# Antibody design against a bacterial zinc-binding protein

The binder, an antibody Fv, covers a surface of helices and adjoining loops on a bacterial zinc-binding protein. Its heavy chain faces a region rich in glutamates, while its light chain lies mainly over a helix bearing proline, leucine and lysine. All structures and binding changes here come from computation, and none is measured at the bench.

Target sequence: MMEDNKENVCSAAPTLIFACSGAADVGAIADRAARKLTADGAGKMYCLAGIGGRVPGILKTTEEAEKILAIDGCPLDCTKLSLEEAGFTEFEHIKVTDLDLEKGKSPATDENIATVVQAMLLKLSD

Starting binder: VH: QVQLVQSGAEVKKPGSSVKVSCKASGGTFSKITIHWVRQAPGQGLEWIGRIIISKDKTNYNQKFKGRATITADKSTSTAYMELSSLRSEDTAVYYCARGRVNYTGRLAYWGQGTLVTVSS VL: QIQLTQSPSSLSASVGDRVTITCSASSSIYFVYWYQQKPGKAPKAWIYYTSFLVSGVPSRFSGSGSGTDYTLTISSLQPEDFATYYCQQTYRGITTFGGGTKVEIK

This is the structural model for those sequences.
Amino acid sequence: MMEDNKENVCSAAPTLIFACSGAADVGAIADRAARKLTADGAGKMYCLAGIGGRVPGILKTTEEAEKILAIDGCPLDCTKLSLEEAGFTEFEHIKVTDLDLEKGKSPATDENIATVVQAMLLKLSD
Amino acid sequence: QVQLVQSGAEVKKPGSSVKVSCKASGGTFSKITIHWVRQAPGQGLEWIGRIIISKDKTNYNQKFKGRATITADKSTSTAYMELSSLRSEDTAVYYCARGRVNYTGRLAYWGQGTLVTVSS
Amino acid sequence: QIQLTQSPSSLSASVGDRVTITCSASSSIYFVYWYQQKPGKAPKAWIYYTSFLVSGVPSRFSGSGSGTDYTLTISSLQPEDFATYYCQQTYRGITTFGGGTKVEIK
């Protein structure tokens, strides 16, 4: 089996989830939404810091993913930009502040986390 | 099957332009990056530039800025590289190559090459 | 642009020899890719992210390095390994290749 001709590995590849996990409340929501999606079996949260650091094993696994989900807290788009700078061009992207959650006024409650989880689940069902 | 098929050999006069095509099959064209690399006789590989098709974004080797133009046509799944103001030192085999789907990094698949000869 | 300098530019070795070729970057980079090219043919992807072999590449090939210094090693040279090997890096969308190392079998 030729890796170059298959576009992916021999077995089912995971859906990988990256979150900005920034210090602001909306970053905490992004982080916890990624962890909730993982716990619910929608994908596996992966290490954004490894993307930023160009860690070879993390890049290799991300290259092999069936789908990449990116959750940013705010318009700085740290997750999106980190993935793009490392050479990843296509992923589903959600920004917490696009879901009527305002930076500085949106604590990481279960309700706010669920809002982001549901938005991402809709993109997965597409 | 991923496949890159290039246009045929060309003989050009100095000062003219050449446009080499690269038709991609076996994958989602809008999600790949096409690179252009040339190799003069007896010489090494020289990167010309790339196009990230989904973003319509190009990057060029500074040596070729102003002379090279890389484009893509999604409707035909074909990328193009045009090199203007040709000189004899532009005689080379021109390759297109692509990365894996959704990734711009390594050049995983290569076309067969197109010989461009520039002579009077 | 980051320059990659390969050495040696060419070498001759006997079947069974251990062969090491180097790729030095003008500034620190994260990793290199390696390609094998046989005469008259397009290059083939060979090693990626410094040390991972492309599927089908024989295990006698290995890659290593960090920072500015990278190597490709063939532990026991075989006749089919006659080829030119190129290293490559990409930084901020700009790709550069090393000058190549031609490996000839005695």

Binder residues are marked heavy or light, and unmarked residues belong to the target. Numbering runs sequentially along each chain rather than following an antibody scheme. Each design is built on and compared with the template, the best binder so far.

## 1. Light Y49R

The swap light Y49R is predicted to weaken binding greatly. In the template, this CDR-L2 tyrosine rests against P56, L59 and K60 and hydrogen-bonds to E63. The arginine design has no reliable pose, so its contacts are unknown. A flexible, charged chain probably replaces the flat ring poorly, especially beside the positive K60. The tyrosine stays.

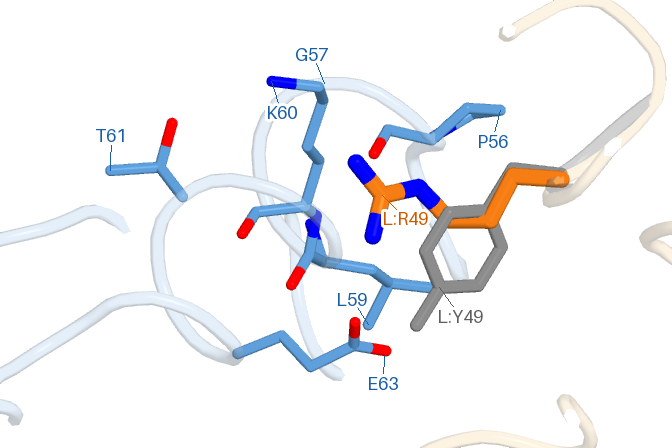
Light Y49R laid onto the template's pose near P56, L59, K60 and E63, with the old side chain gray, the new one orange and target residues blue. Only one of the repeated predictions is pictured each time, with dashes for its possible hydrogen bonds; the discussion ignores those that don't recur across predictions.

## 2. Light R92W

Light R92W, in CDR-L3, is predicted to be neutral. The arginine forms a salt bridge with E85, and the tryptophan lies against the same glutamate. Either the charge pair contributes little or the new packing makes up for it. The template is unchanged.

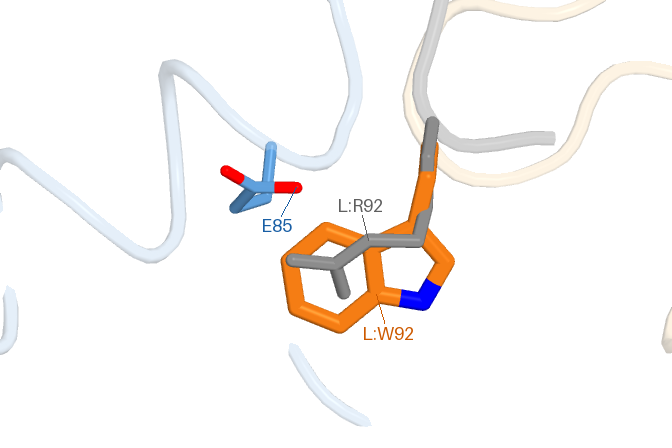
Light R92W beside target E85.

## 3. Heavy I52Q and light R92K

Together, heavy I52Q and light R92K are predicted to be deleterious. The template's isoleucine touches T89 and its arginine pairs with E85, but the new design cannot be placed with confidence. Since light position 92 tolerates tryptophan, suspicion falls on the polar glutamine, which may suit the methyl group of T89 less well. Neither swap is tested alone, and neither is kept.

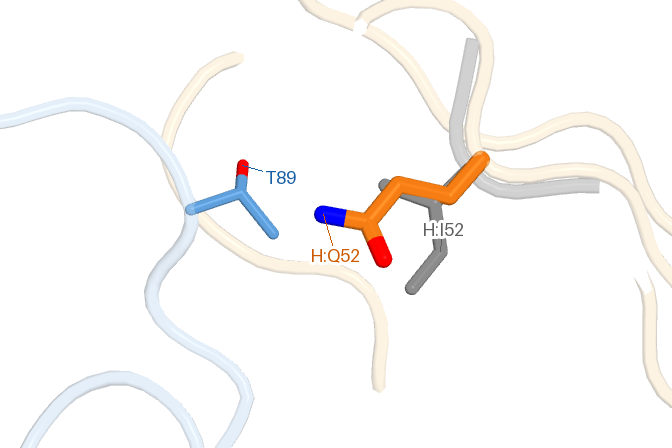
Heavy I52Q beside target T89.

## 4. Heavy T104N

With heavy T104N, the design is predicted to bind more tightly. Both residues make a backbone-to-backbone hydrogen bond from CDR-H3 to G87. Asparagine gives up threonine's side-chain bond to the G87 backbone and instead settles against G87 and T89, while heavy N102 loses a hydrogen bond to T89. A closer fit to this target loop may outweigh the lost bonds. This design becomes the template.

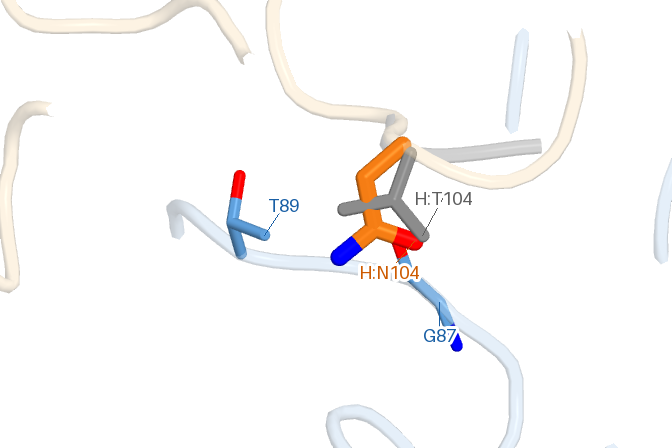
Heavy T104N with target G87 and T89.

## 5. Heavy N102D and light F52V

Combining heavy N102D with light F52V is predicted to be strongly deleterious. In the template, heavy N102 bonds backbone to backbone with T89 and touches E90, while light F52 covers P56 and K60. No dependable pose emerges after the swaps. Aspartate brings negative charge close to E90, and valine offers the helix less surface, so either could be responsible. Both are dropped.

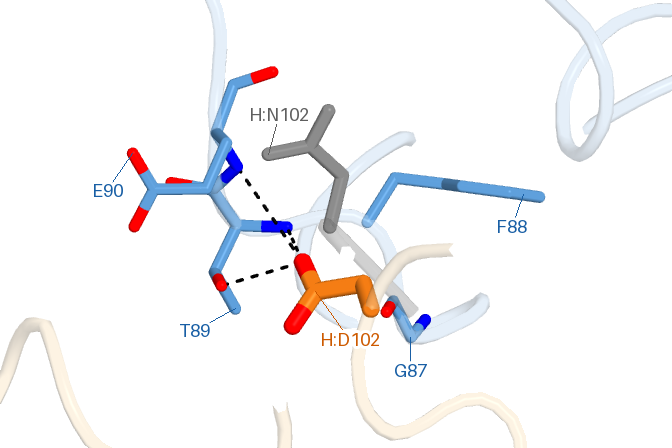
Heavy N102D near target G87, F88, T89 and E90.

## 6. Heavy S54F

The design carrying heavy S54F is predicted to bind far more weakly. The CDR-H2 serine hydrogen-bonds to E90, whereas the phenylalanine design has no trustworthy pose. The ring cannot supply that bond and may crowd the target loop, which suggests a site for a small polar residue. Serine remains.

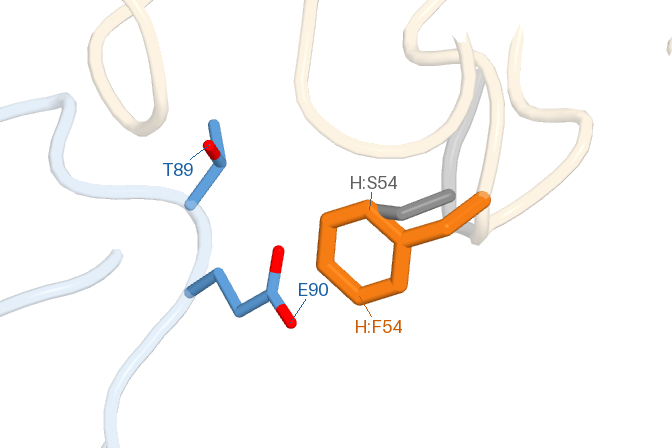
Heavy S54F near target T89 and E90.

## 7. Heavy K31S and light S55R

Heavy K31S with light S55R is predicted to weaken binding sharply. Heavy K31 lies against E90 in the template, and light S55 has no persistent target contact. The new pose is too uncertain to read. Removing a long, positive side chain beside a glutamate is a plausible cost, though the added arginine could also disturb the fit. The template stands.

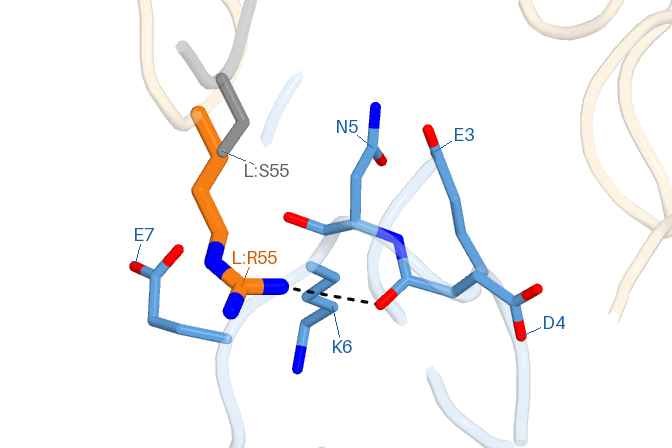
Light S55R with the target stretch from E3 to E7.

## 8. Heavy S54N and heavy N104H

The pair heavy S54N and heavy N104H is predicted to be highly deleterious. The original residues meet the same target loop, serine at E90 and asparagine at G87 and T89. Both replacements are polar but larger, so crowding is possible. Without a reliable pose or separate swaps, the cause stays open. Neither is carried forward.

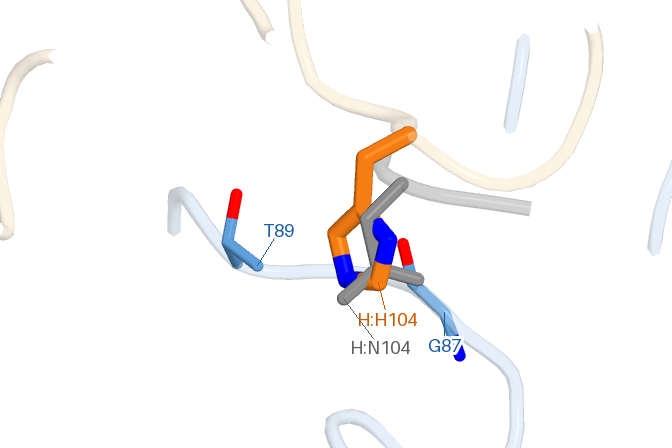
Heavy N104H beside target G87 and T89.

## 9. Heavy Y103G and heavy R106P

Much weaker binding is predicted for heavy Y103G with heavy R106P. In the template, the tyrosine contacts E63, G87 and F88, and the arginine forms a salt bridge with E63. The new design finds no convincing placement. Besides removing those side chains, glycine loosens the backbone and proline constrains it, so CDR-H3 may change shape. Both swaps are discarded.

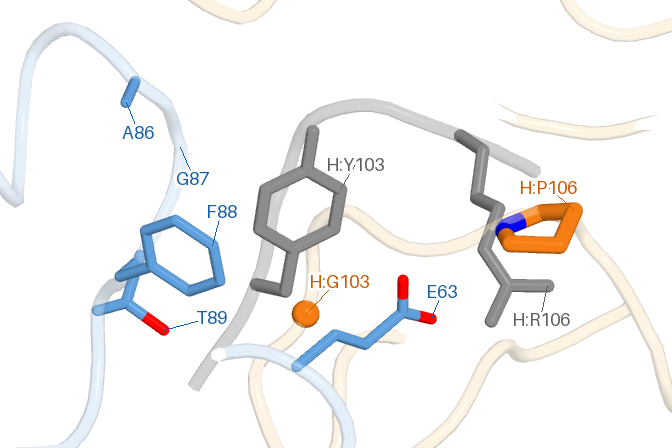
Heavy Y103G and heavy R106P near target E63, G87 and F88.

## 10. Heavy V101K and heavy Y103S

Heavy V101K with heavy Y103S is predicted to strengthen binding. The valine has no stable contact in the current template, whereas lysine forms a salt bridge with E66 and hydrogen-bonds to its backbone. Serine loses the tyrosine's contact with G87, still touches E63 and F88, and adds a hydrogen bond to E63.

The pose also shifts. Heavy N102 leaves T89 and E90 to lie against E63 and I68 and bond to the A65 backbone, and heavy N104 loses touch with T89. CDR-H3 appears to match the acidic surface better, although the credit cannot be divided between the swaps. A ring at heavy position 103 is evidently dispensable in this setting. Both swaps enter the template.

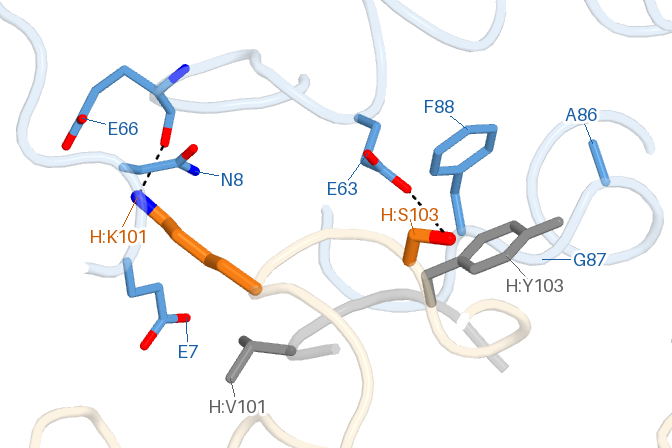
Heavy V101K and heavy Y103S with target residues including E63, E66, G87 and F88.

## 11. Heavy K31R and light Y91H

Making heavy K31R and light Y91H together is predicted to be beneficial. Arginine rests against E90 just as lysine does, and light position 91 has no lasting target contact with either side chain. The contacts therefore do not explain the gain. This design is the new template.

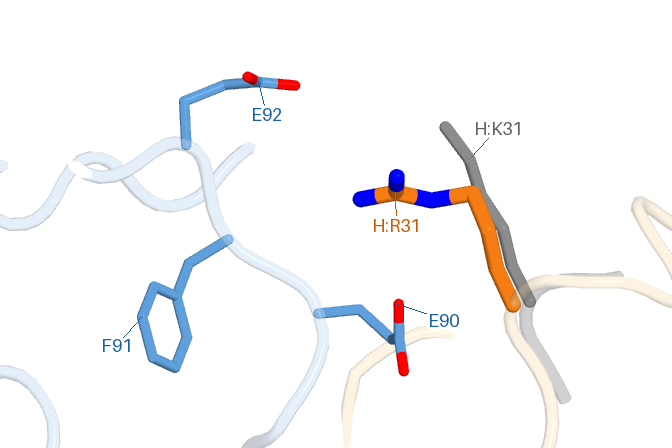
Heavy K31R near target E90, F91 and E92.

## 12. Heavy R31K and light F52Y

With heavy R31K and light F52Y, the design is predicted to bind more weakly. The restored lysine still meets E90. Tyrosine keeps the ring's contacts with P56 and K60 and adds G57. Nearby, light Y49 gains contact with P56 and light Y48 loses E63. The result fits a preference for arginine at heavy position 31, but the added hydroxyl could equally unsettle the light chain. Neither swap is retained.

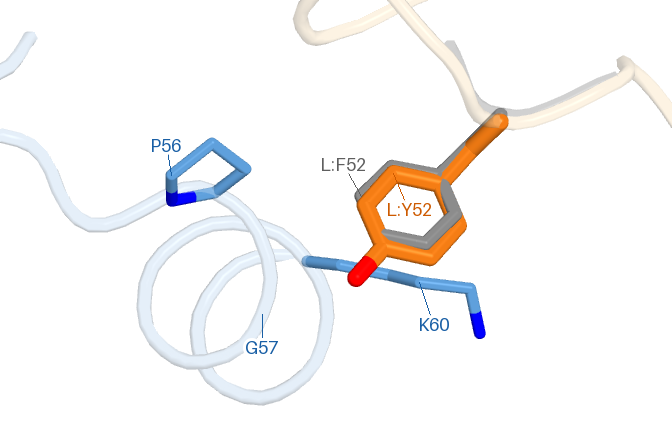
Light F52Y with target P56, G57 and K60.

## 13. Heavy N104T and light F31Y

Heavy N104T plus light F31Y is predicted to be deleterious. Threonine keeps the backbone bond to G87, regains its side-chain bond there, and leans on T89 instead of G87. Tyrosine touches R54 and L59 as phenylalanine does. Elsewhere, heavy S103 loses F88, light Y48 loses E63, and light Y49 gains P56. The outcome agrees with design 4 in favoring asparagine, though the tyrosine may contribute. The template holds.

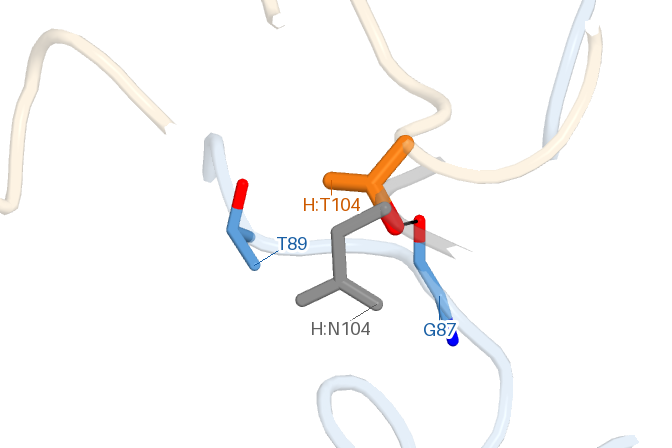
Heavy N104T beside target G87 and T89.

## 14. Heavy S54T and heavy R100N

The swaps heavy S54T and heavy R100N are predicted to weaken binding. Threonine preserves serine's hydrogen bond to E90. Asparagine still touches E63 but replaces arginine's salt bridge with a hydrogen bond. Heavy S103 loses its bond to E63, while light Y49 gains one, heavy N102 bonds to the T62 backbone, and heavy R31 forms a salt bridge with E90. Losing positive charge at E63 may outweigh these gains, but a cost from threonine cannot be excluded. Both swaps are set aside.

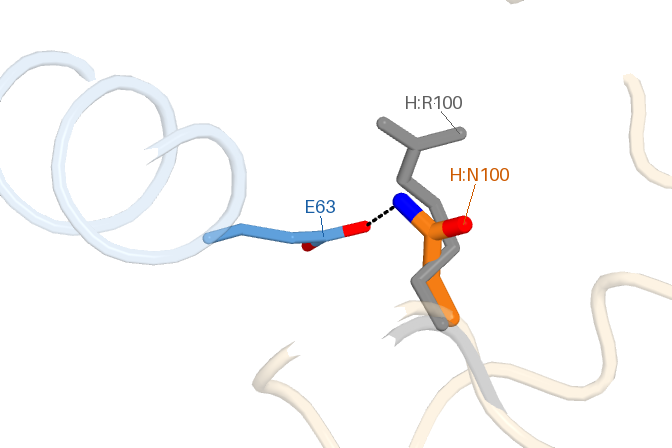
Heavy R100N beside target E63.

## The final design and what this target wants

Design 11 is the best overall, carrying heavy K31R, V101K, Y103S and T104N along with light Y91H. It is predicted to bind far more tightly than the starting binder, with moderate confidence in the modelled interface.

Final binder: VH: QVQLVQSGAEVKKPGSSVKVSCKASGGTFSRITIHWVRQAPGQGLEWIGRIIISKDKTNYNQKFKGRATITADKSTSTAYMELSSLRSEDTAVYYCARGRKNSNGRLAYWGQGTLVTVSS VL: QIQLTQSPSSLSASVGDRVTITCSASSSIYFVYWYQQKPGKAPKAWIYYTSFLVSGVPSRFSGSGSGTDYTLTISSLQPEDFATYYCQQTHRGITTFGGGTKVEIK

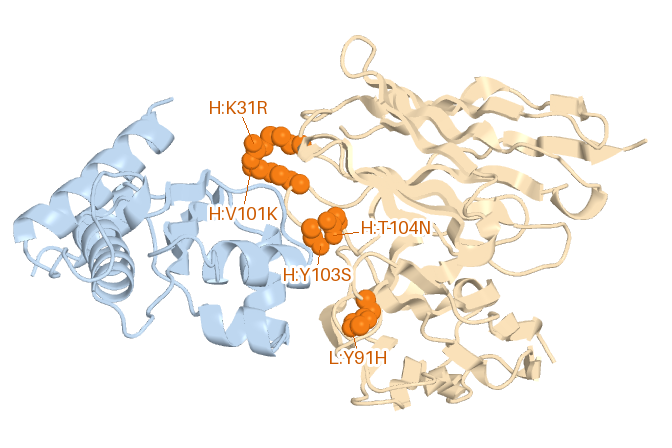
The final complex, with the target pale blue, the binder pale orange and side chains that differ from the start as orange spheres.

The predictions favor a positive, polar CDR-H3 against the target's glutamates. Heavy R100 and R106 pair with E63, heavy K101 pairs with E66, and heavy N102 and S103 add hydrogen bonds. At heavy position 104, asparagine is preferred to threonine beside G87. Further along that target loop, the favored design has nonpolar heavy I52 on T89, small polar heavy S54 and long basic heavy R31 at E90, and heavy K55 paired with nearby E84.

On the light chain, the predictions favor aromatic rings at positions 31, 49 and 52, covering R54, P56, L59 and K60, while position 92 appears more tolerant. They argue against arginine at light position 49 and a bulky ring at heavy position 54. More tentatively, because the evidence comes from paired swaps, they discourage adding negative charge near E90, removing the arginines around E63, or introducing glycine and proline into CDR-H3.